The target was acylphosphatase from Fervidobacterium nodosum.

Target sequence: MLEVWKKWNVRGVVQGVGFRHFVKNVARAIGVRGYVKNEDDGSVTIVAGGNDEQIKELFRRIMEGNGWSYISDYDEIDLPKQEYKDFHVEF

Starting nanobody (VHH), numbered sequentially: EVQLVESGGGLVQPGGSLTLSCAASGSISSTDIMAWYRQAPGKKRELVAGISSDGITEYADSVKGRFTISRDNAKNSVYLQMNSLRAEDTAVYYCAVLPGPNYGDIHWGQGTLVTVSS

Predicted complex (target, then binder):
């Protein structure tokens, strides 16, 4: 498989702490495509696509956080190939 | 709202074959991907195969060459032909619809059990 696509839902202190912009900046720097979105229940959803190394690196950076975020739990699921051209924040 | 109904699961011997079917009711966009996932006891749910509305397919490495996904857009149905079944294919198989460009909530069926055992 040339690409890996994942959907994460992360929970904890992840809204109102600059987390979505942190994820976007890291994803763009690595070359990962997809999006990040706040959910109404206080969680954050991340859809990410790239090669295996890029996805592992993005996930590692997400779990480390930006100094203000804290992830207490997450879910992960593989997705079929998606058609995103860049990485953006969804509102 | 989309509702998904799977069928075709059962008990089969190693080396055997099964065909899973899934019918969707409600609205499905022409940009939605239909897929099969499976979940063995104590394991995470994993993608088995996916198919776009224009017929582009994708398979997990573990099933490539043995499983075939197909889709009937007129019936809003997706099928999984499973050949050369192995014990490790034992799982609950879930039909899924992945919404188009926004990729919001995945819609899941209730699952159908496939048991591969002698």
């Amino acid at each position: 498989m040339l690409e890996v696509w994942k959907k994460w839902n992360v929970r904890g202190v992840v809204q109102g702490v600059g987390f979505r912009h942190f994820v976007k900046n890291v994803a763009r720097a690595i070359g990962v495509r997809g999006y990040v979105k706040n959910e109404d229940d206080g969680s954050v959803t991340i859809v990410a696509g790239g090669n295996d190394e890029q996805i592992k690196e993005l996930f590692r950076r997400i779990m480390e956080g930006n100094g203000w975020s804290y992830i207490s739990d997450y879910d992960e699921i593989d997705l079929p190939k998606q058609e995103y051209k860049d990485f953006h924040v969804e509102f | 709202e989309v509702q998904l109904v799977e069928s075709g699961g059962g008990l089969v011997q190693p080396g055997g074959s099964l065909t899973l079917s899934c019918a969707a009711s409600g609205s499905i966009s022409s940009t939605d991907i239909m897929a099969w996932y499976r979940q063995a006891p104590g394991k995470k749910r994993e993608l088995v195969a996916g198919i776009s509305s224009d017929g582009i397919t994708e398979y997990a490495d573990s099933v490539k060459g043995r499983f075939t996904i197909s889709r009937d857009n007129a019936k809003n149905s997706v099928y999984l032909q499973m050949n050369s079944l192995r014990a490790e294919d034992t799982a609950v198989y879930y039909c899924a619809v992945l919404p188009g460009p926004n990729y919001g909530d995945i819609h899941w069926g209730q699952g159908t059990l496939v048991t591969v055992s002698s």

All structures and binding effects here came from computation, not measurement.

## Round 1: E58W/P101Y

E58W/P101Y replaced the binder's E58 (CDR2), which lay against target P80 and hydrogen-bonded to the K81 backbone, and its P101 (CDR3), whose backbone bonded to target Y84. The calculation strongly disfavored the pair. No reliable pose emerged; a lost hydrogen bond or the bulk of either aromatic ring may have been responsible.

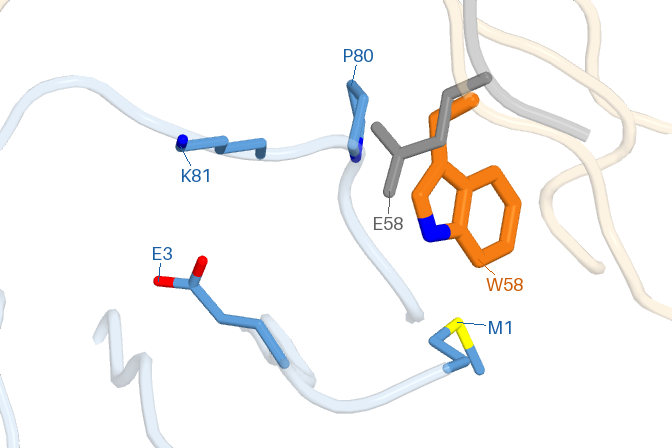
E58W near target M1, E3, P80 and K81, with the old side chain gray, the new one orange and target residues blue. Only one of the repeated predictions is pictured each time, with dashes for its possible hydrogen bonds; a bond that most other predictions lack is treated as absent in the text.

## Round 2: Y103F/I106E

In CDR3, Y103F/I106E altered a tyrosine that touched and hydrogen-bonded to target Q82 and an isoleucine resting on target I77. This variant was heavily disfavored. It could not be placed with confidence, possibly because a hydroxyl was lost or a charge met a hydrophobic surface.

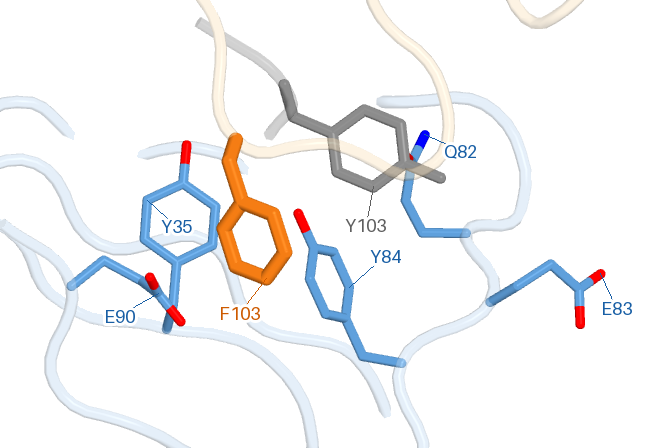
Y103F with target Y35, Q82, E83, Y84 and E90.

## Round 3: I33V/Y103M

I33V/Y103M shortened a CDR1 side chain touching target P80 and removed the ring next to target Q82. The calculation was essentially indifferent, and the starting design remained the template for further mutations. Binder V33 still reached target P80, M103 had no lasting contact, and binder P101 now leaned on target Y84, perhaps compensating.

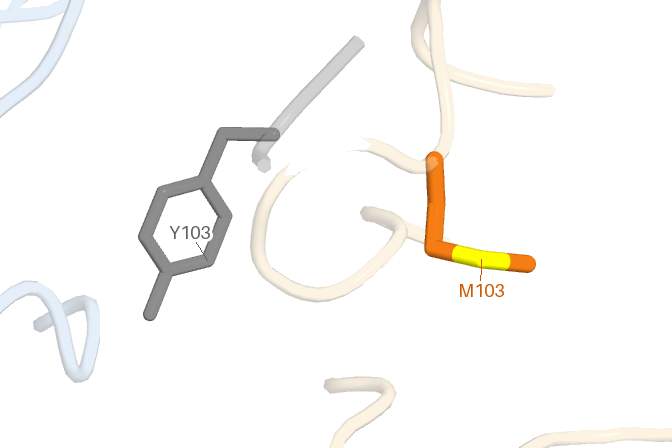
Y103M, with the old binder overlaid on the new pose and no target residue near enough to draw.

## Round 4: I33R

I33R put arginine where the binder's isoleucine met target P80. It was strongly disfavored. No dependable pose was found, and a long, charged side chain probably suited the nonpolar proline ring poorly.

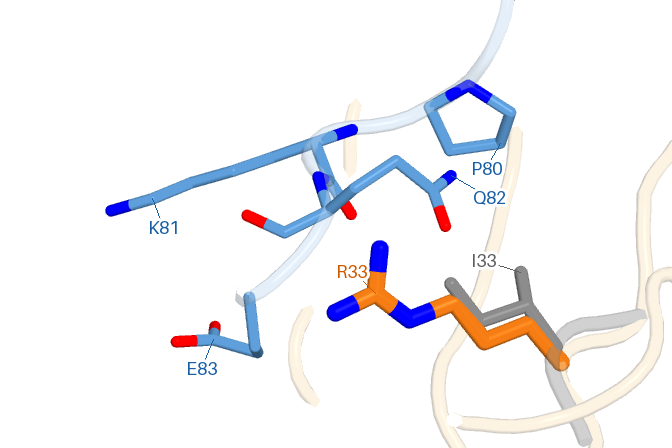
I33R overlaid on the earlier pose, with target P80, K81, Q82 and E83.

## Round 5: L98I/G104N

L98I/G104N changed two CDR3 residues: L98 contacted target L79 and P80, and the G104 backbone hydrogen-bonded to target K7. The calculation favored the pair, which became the template. Binder I98 kept only target P80, N104 had no stable contact, and binder P101 lost its bond to target Y84. These losses did not explain the improvement.

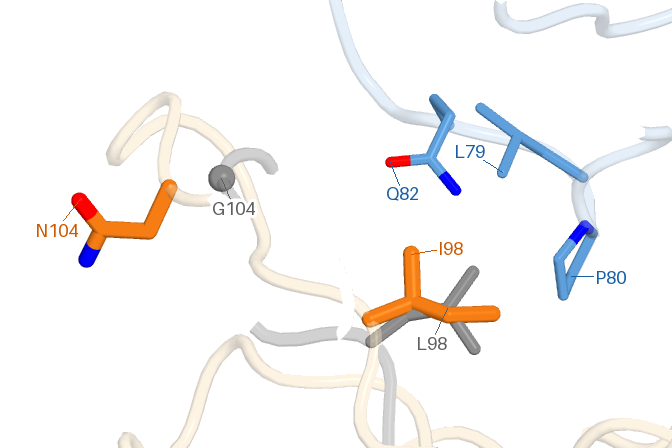
L98I/G104N with target L79, P80 and Q82.

## Round 6: P99S

The CDR3 proline replaced in P99S only grazed target Q82. The mutation was sharply disfavored by the calculation. It gave no trustworthy pose, suggesting that in this template the proline mattered more for loop shape than for contact.

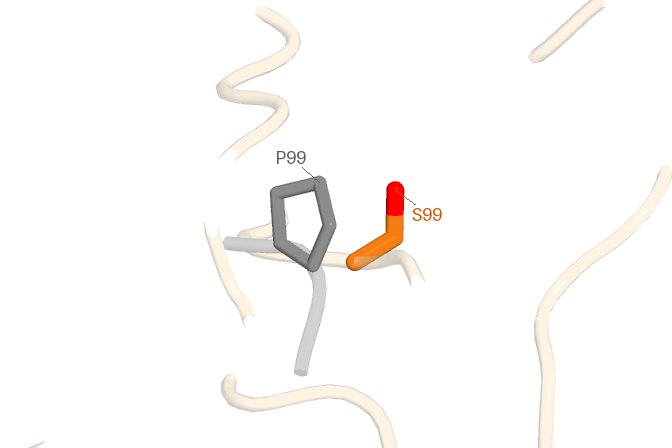
P99S, with no target residue close enough to show.

## Round 7: E58I

E58I removed the binder glutamate that touched target P80 and bonded to the K81 backbone. The calculation strongly disfavored it. The binder's placement became uncertain, plausibly because isoleucine could not make that hydrogen bond and its branched shape fitted badly.

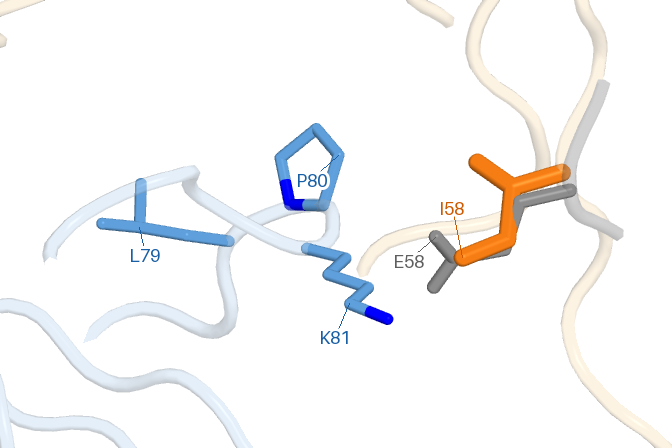
E58I beside target L79, P80 and K81.

## Round 8: I33L/P99S

I33L/P99S reshaped the binder side chain on target P80 and replaced the proline that brushed target Q82. Together they were heavily disfavored. No convincing pose resulted, but P99S alone had done the same, so little could be inferred about I33L.

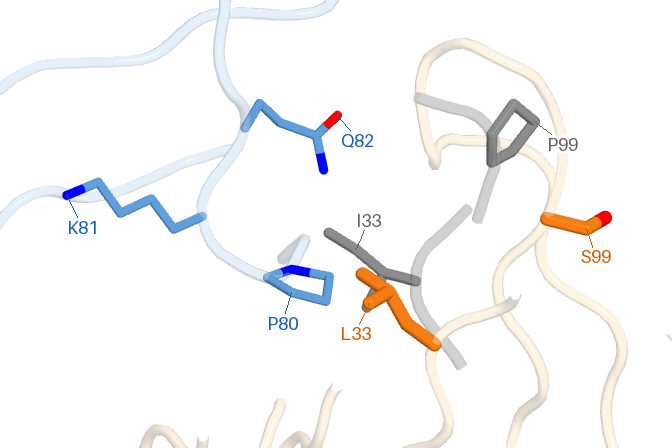
I33L/P99S with target P80, K81 and Q82.

## Round 9: I33V/I98L

Both binder isoleucines changed by I33V/I98L sat against target P80. The calculation disfavored this combination. Both replacements kept that contact, and binder L98 and I106 also reached target L79, so the contacts offered no clear reason. With rounds 3 and 5, this hinted at a preference for isoleucine at binder position 98, though no variant isolated it.

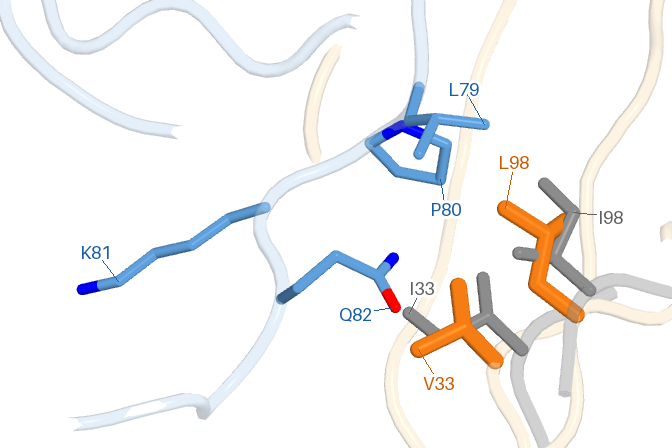
I33V/I98L with target L79, P80, K81 and Q82.

## Round 10: P101M/I106S

P101M/I106S replaced a binder proline that skimmed target Y84 and the isoleucine on target I77. The pair was strongly disfavored. There was no reliable pose to inspect; serine may have given up useful hydrophobic packing, although methionine could also have disturbed the loop.

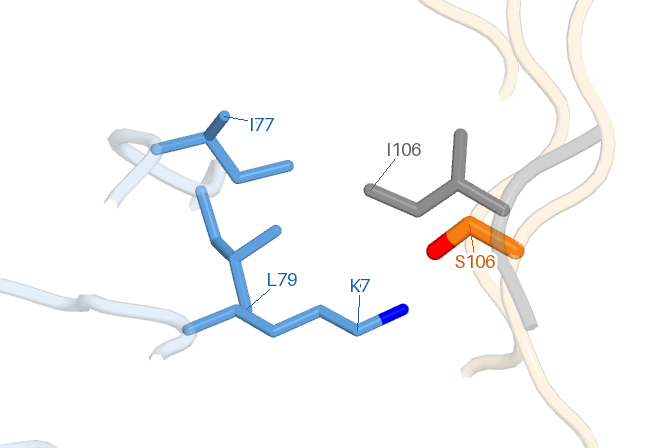
I106S near target K7, I77 and L79.

## Round 11: I106E

I106E, now alone, put a charge where the binder's isoleucine touched target I77. It was disfavored by the calculation. The glutamate lay against target K7 and formed a salt bridge with it, but the I77 contact disappeared. The ion pair apparently did not repay the lost nonpolar packing.

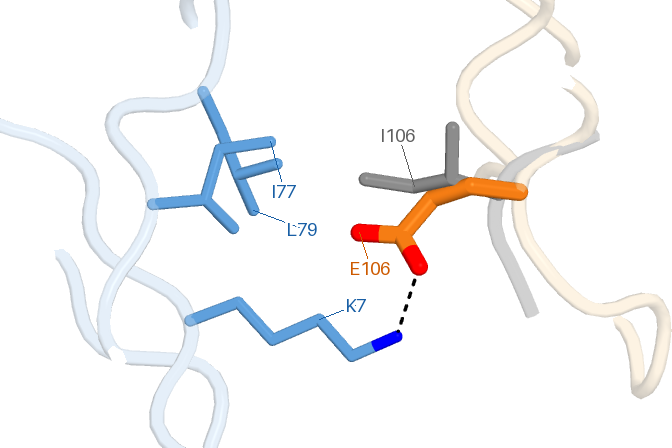
I106E with target K7, I77 and L79.

## Round 12: G100E

G100E added a side chain to a CDR3 glycine in marginal contact with target Y84. The calculation disfavored the addition. Binder E100 touched target E83 and hydrogen-bonded to its backbone, while binder I106 gained target L79. Repulsion between the two glutamates, or the loss of glycine's flexibility, may have outweighed these gains.

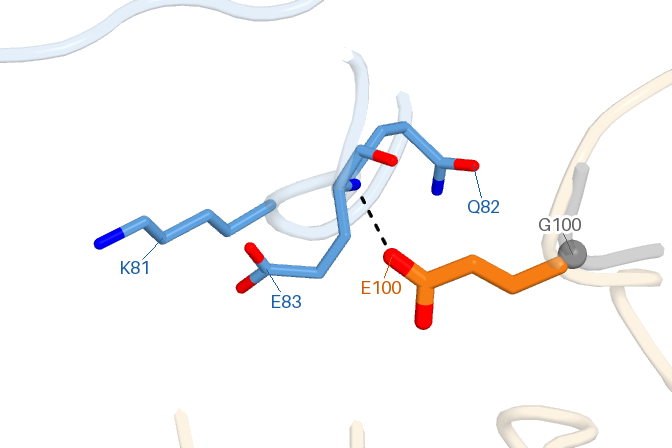
G100E beside target K81, Q82 and E83.

## Round 13: T57P/P101R

T57P/P101R changed a CDR2 threonine with no persistent target contact and the CDR3 proline that grazed target Y84. This pair was favored and carried forward as the template. Binder P57 likewise had no stable contact, and R101 only brushed target E83 and Y84. Attraction to that acidic residue or a stiffer CDR2 might have helped, but neither mutation was tested alone.

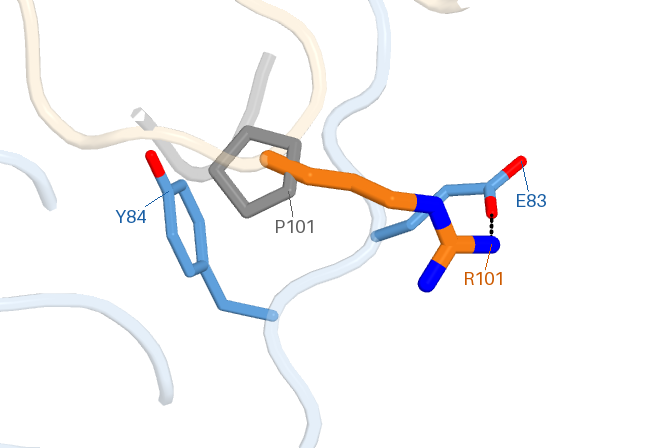
P101R with target E83 and Y84.

## Round 14: E58M

E58M placed a flexible, nonpolar chain where the binder's glutamate engaged target P80 and the K81 backbone. The calculation disfavored the swap. Methionine preserved the packing but not the hydrogen bond. Like the tryptophan and isoleucine variants, it suggested that the polar contact mattered.

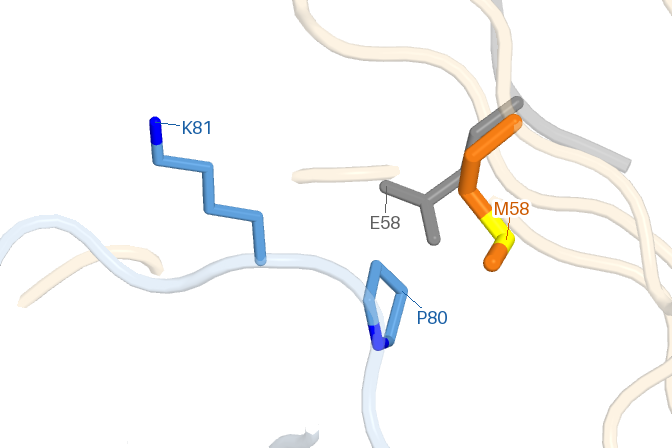
E58M next to target P80 and K81.

## Round 15: P99S

P99S again replaced the binder proline that lightly touched target Q82, this time in the template carrying T57P/P101R. It was favored by the calculation and joined the template. S99 made no lasting contact itself, but binder Y103 gained packing against target K37, and binder N104 gained a backbone hydrogen bond to target K7 and a hydrogen bond to target Y35.

Serine probably let CDR3 settle differently. The same mutation had been strongly disfavored in round 6, so its effect evidently depended on T57P, P101R or both.

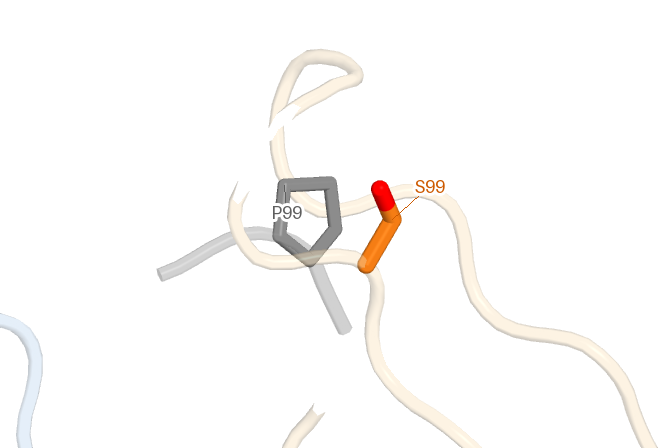
P99S, with no target residue within drawing range.

## Round 16: I98R/N104G

I98R/N104G replaced binder I98, on target P80, and binder N104, which by now hydrogen-bonded to target K7, Y35, Q82 and Y84 and lay against V47 and L79. The calculation strongly disfavored the pair. No credible pose remained. Either a charge beside the target proline or removal of the well-connected asparagine could have accounted for that.

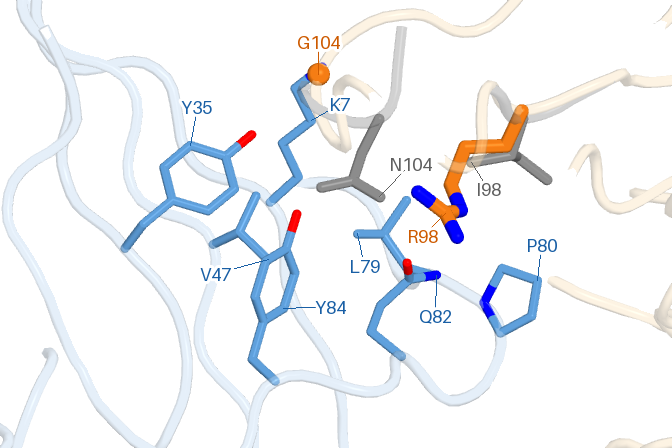
I98R/N104G overlaid on the earlier pose, with target K7, Y35, V47, L79, P80, Q82 and Y84.

## Final design and target preferences

The best design was the template from round 15, carrying T57P/L98I/P99S/P101R/G104N. It was strongly favored over the start, and its interface was predicted with moderate confidence.

Final sequence: EVQLVESGGGLVQPGGSLTLSCAASGSISSTDIMAWYRQAPGKKRELVAGISSDGIPEYADSVKGRFTISRDNAKNSVYLQMNSLRAEDTAVYYCAVISGRNYNDIHWGQGTLVTVSS

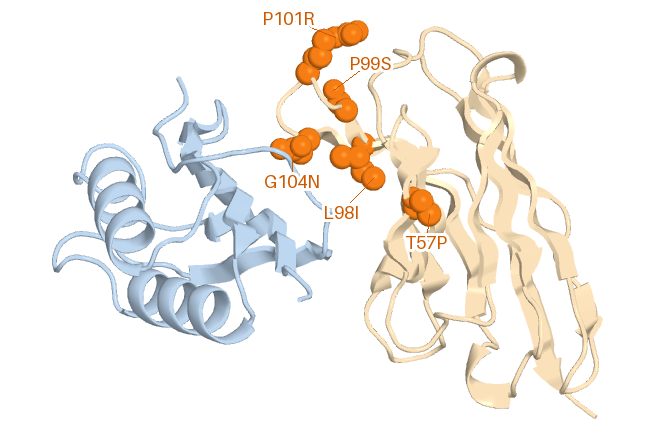
The final complex, with the target pale blue, the binder pale orange and side chains that differ from the start as orange spheres.

The predictions favored hydrophobic cover for target I77, L79 and P80. Binder I33, L47 and I98 met target P80, while binder Y37, I106 and W108 met target I77, with I106 also reaching L79. The framework residues Y37, L47 and W108 were never varied.

Around that patch, the favored design made polar contacts. Glutamate at binder position 58, bonded to the target K81 backbone, was preferred to every replacement tried, and binder Y37 bonded to the target D78 backbone. In CDR3, Y103 laid its ring among target Y35, K37 and E90, and D105 formed a salt bridge with target K7. Binder N104 supplied a small polar side chain for a hydrogen-bond network, which filled out once S99 joined P57 and R101.

The predictions argued against arginine at binder position 33, glutamate at 100 or 106, and nonpolar replacements at 58. An added salt bridge or hydrogen bond did not by itself improve predicted binding, and a loop mutation disfavored in one template could be favored in another.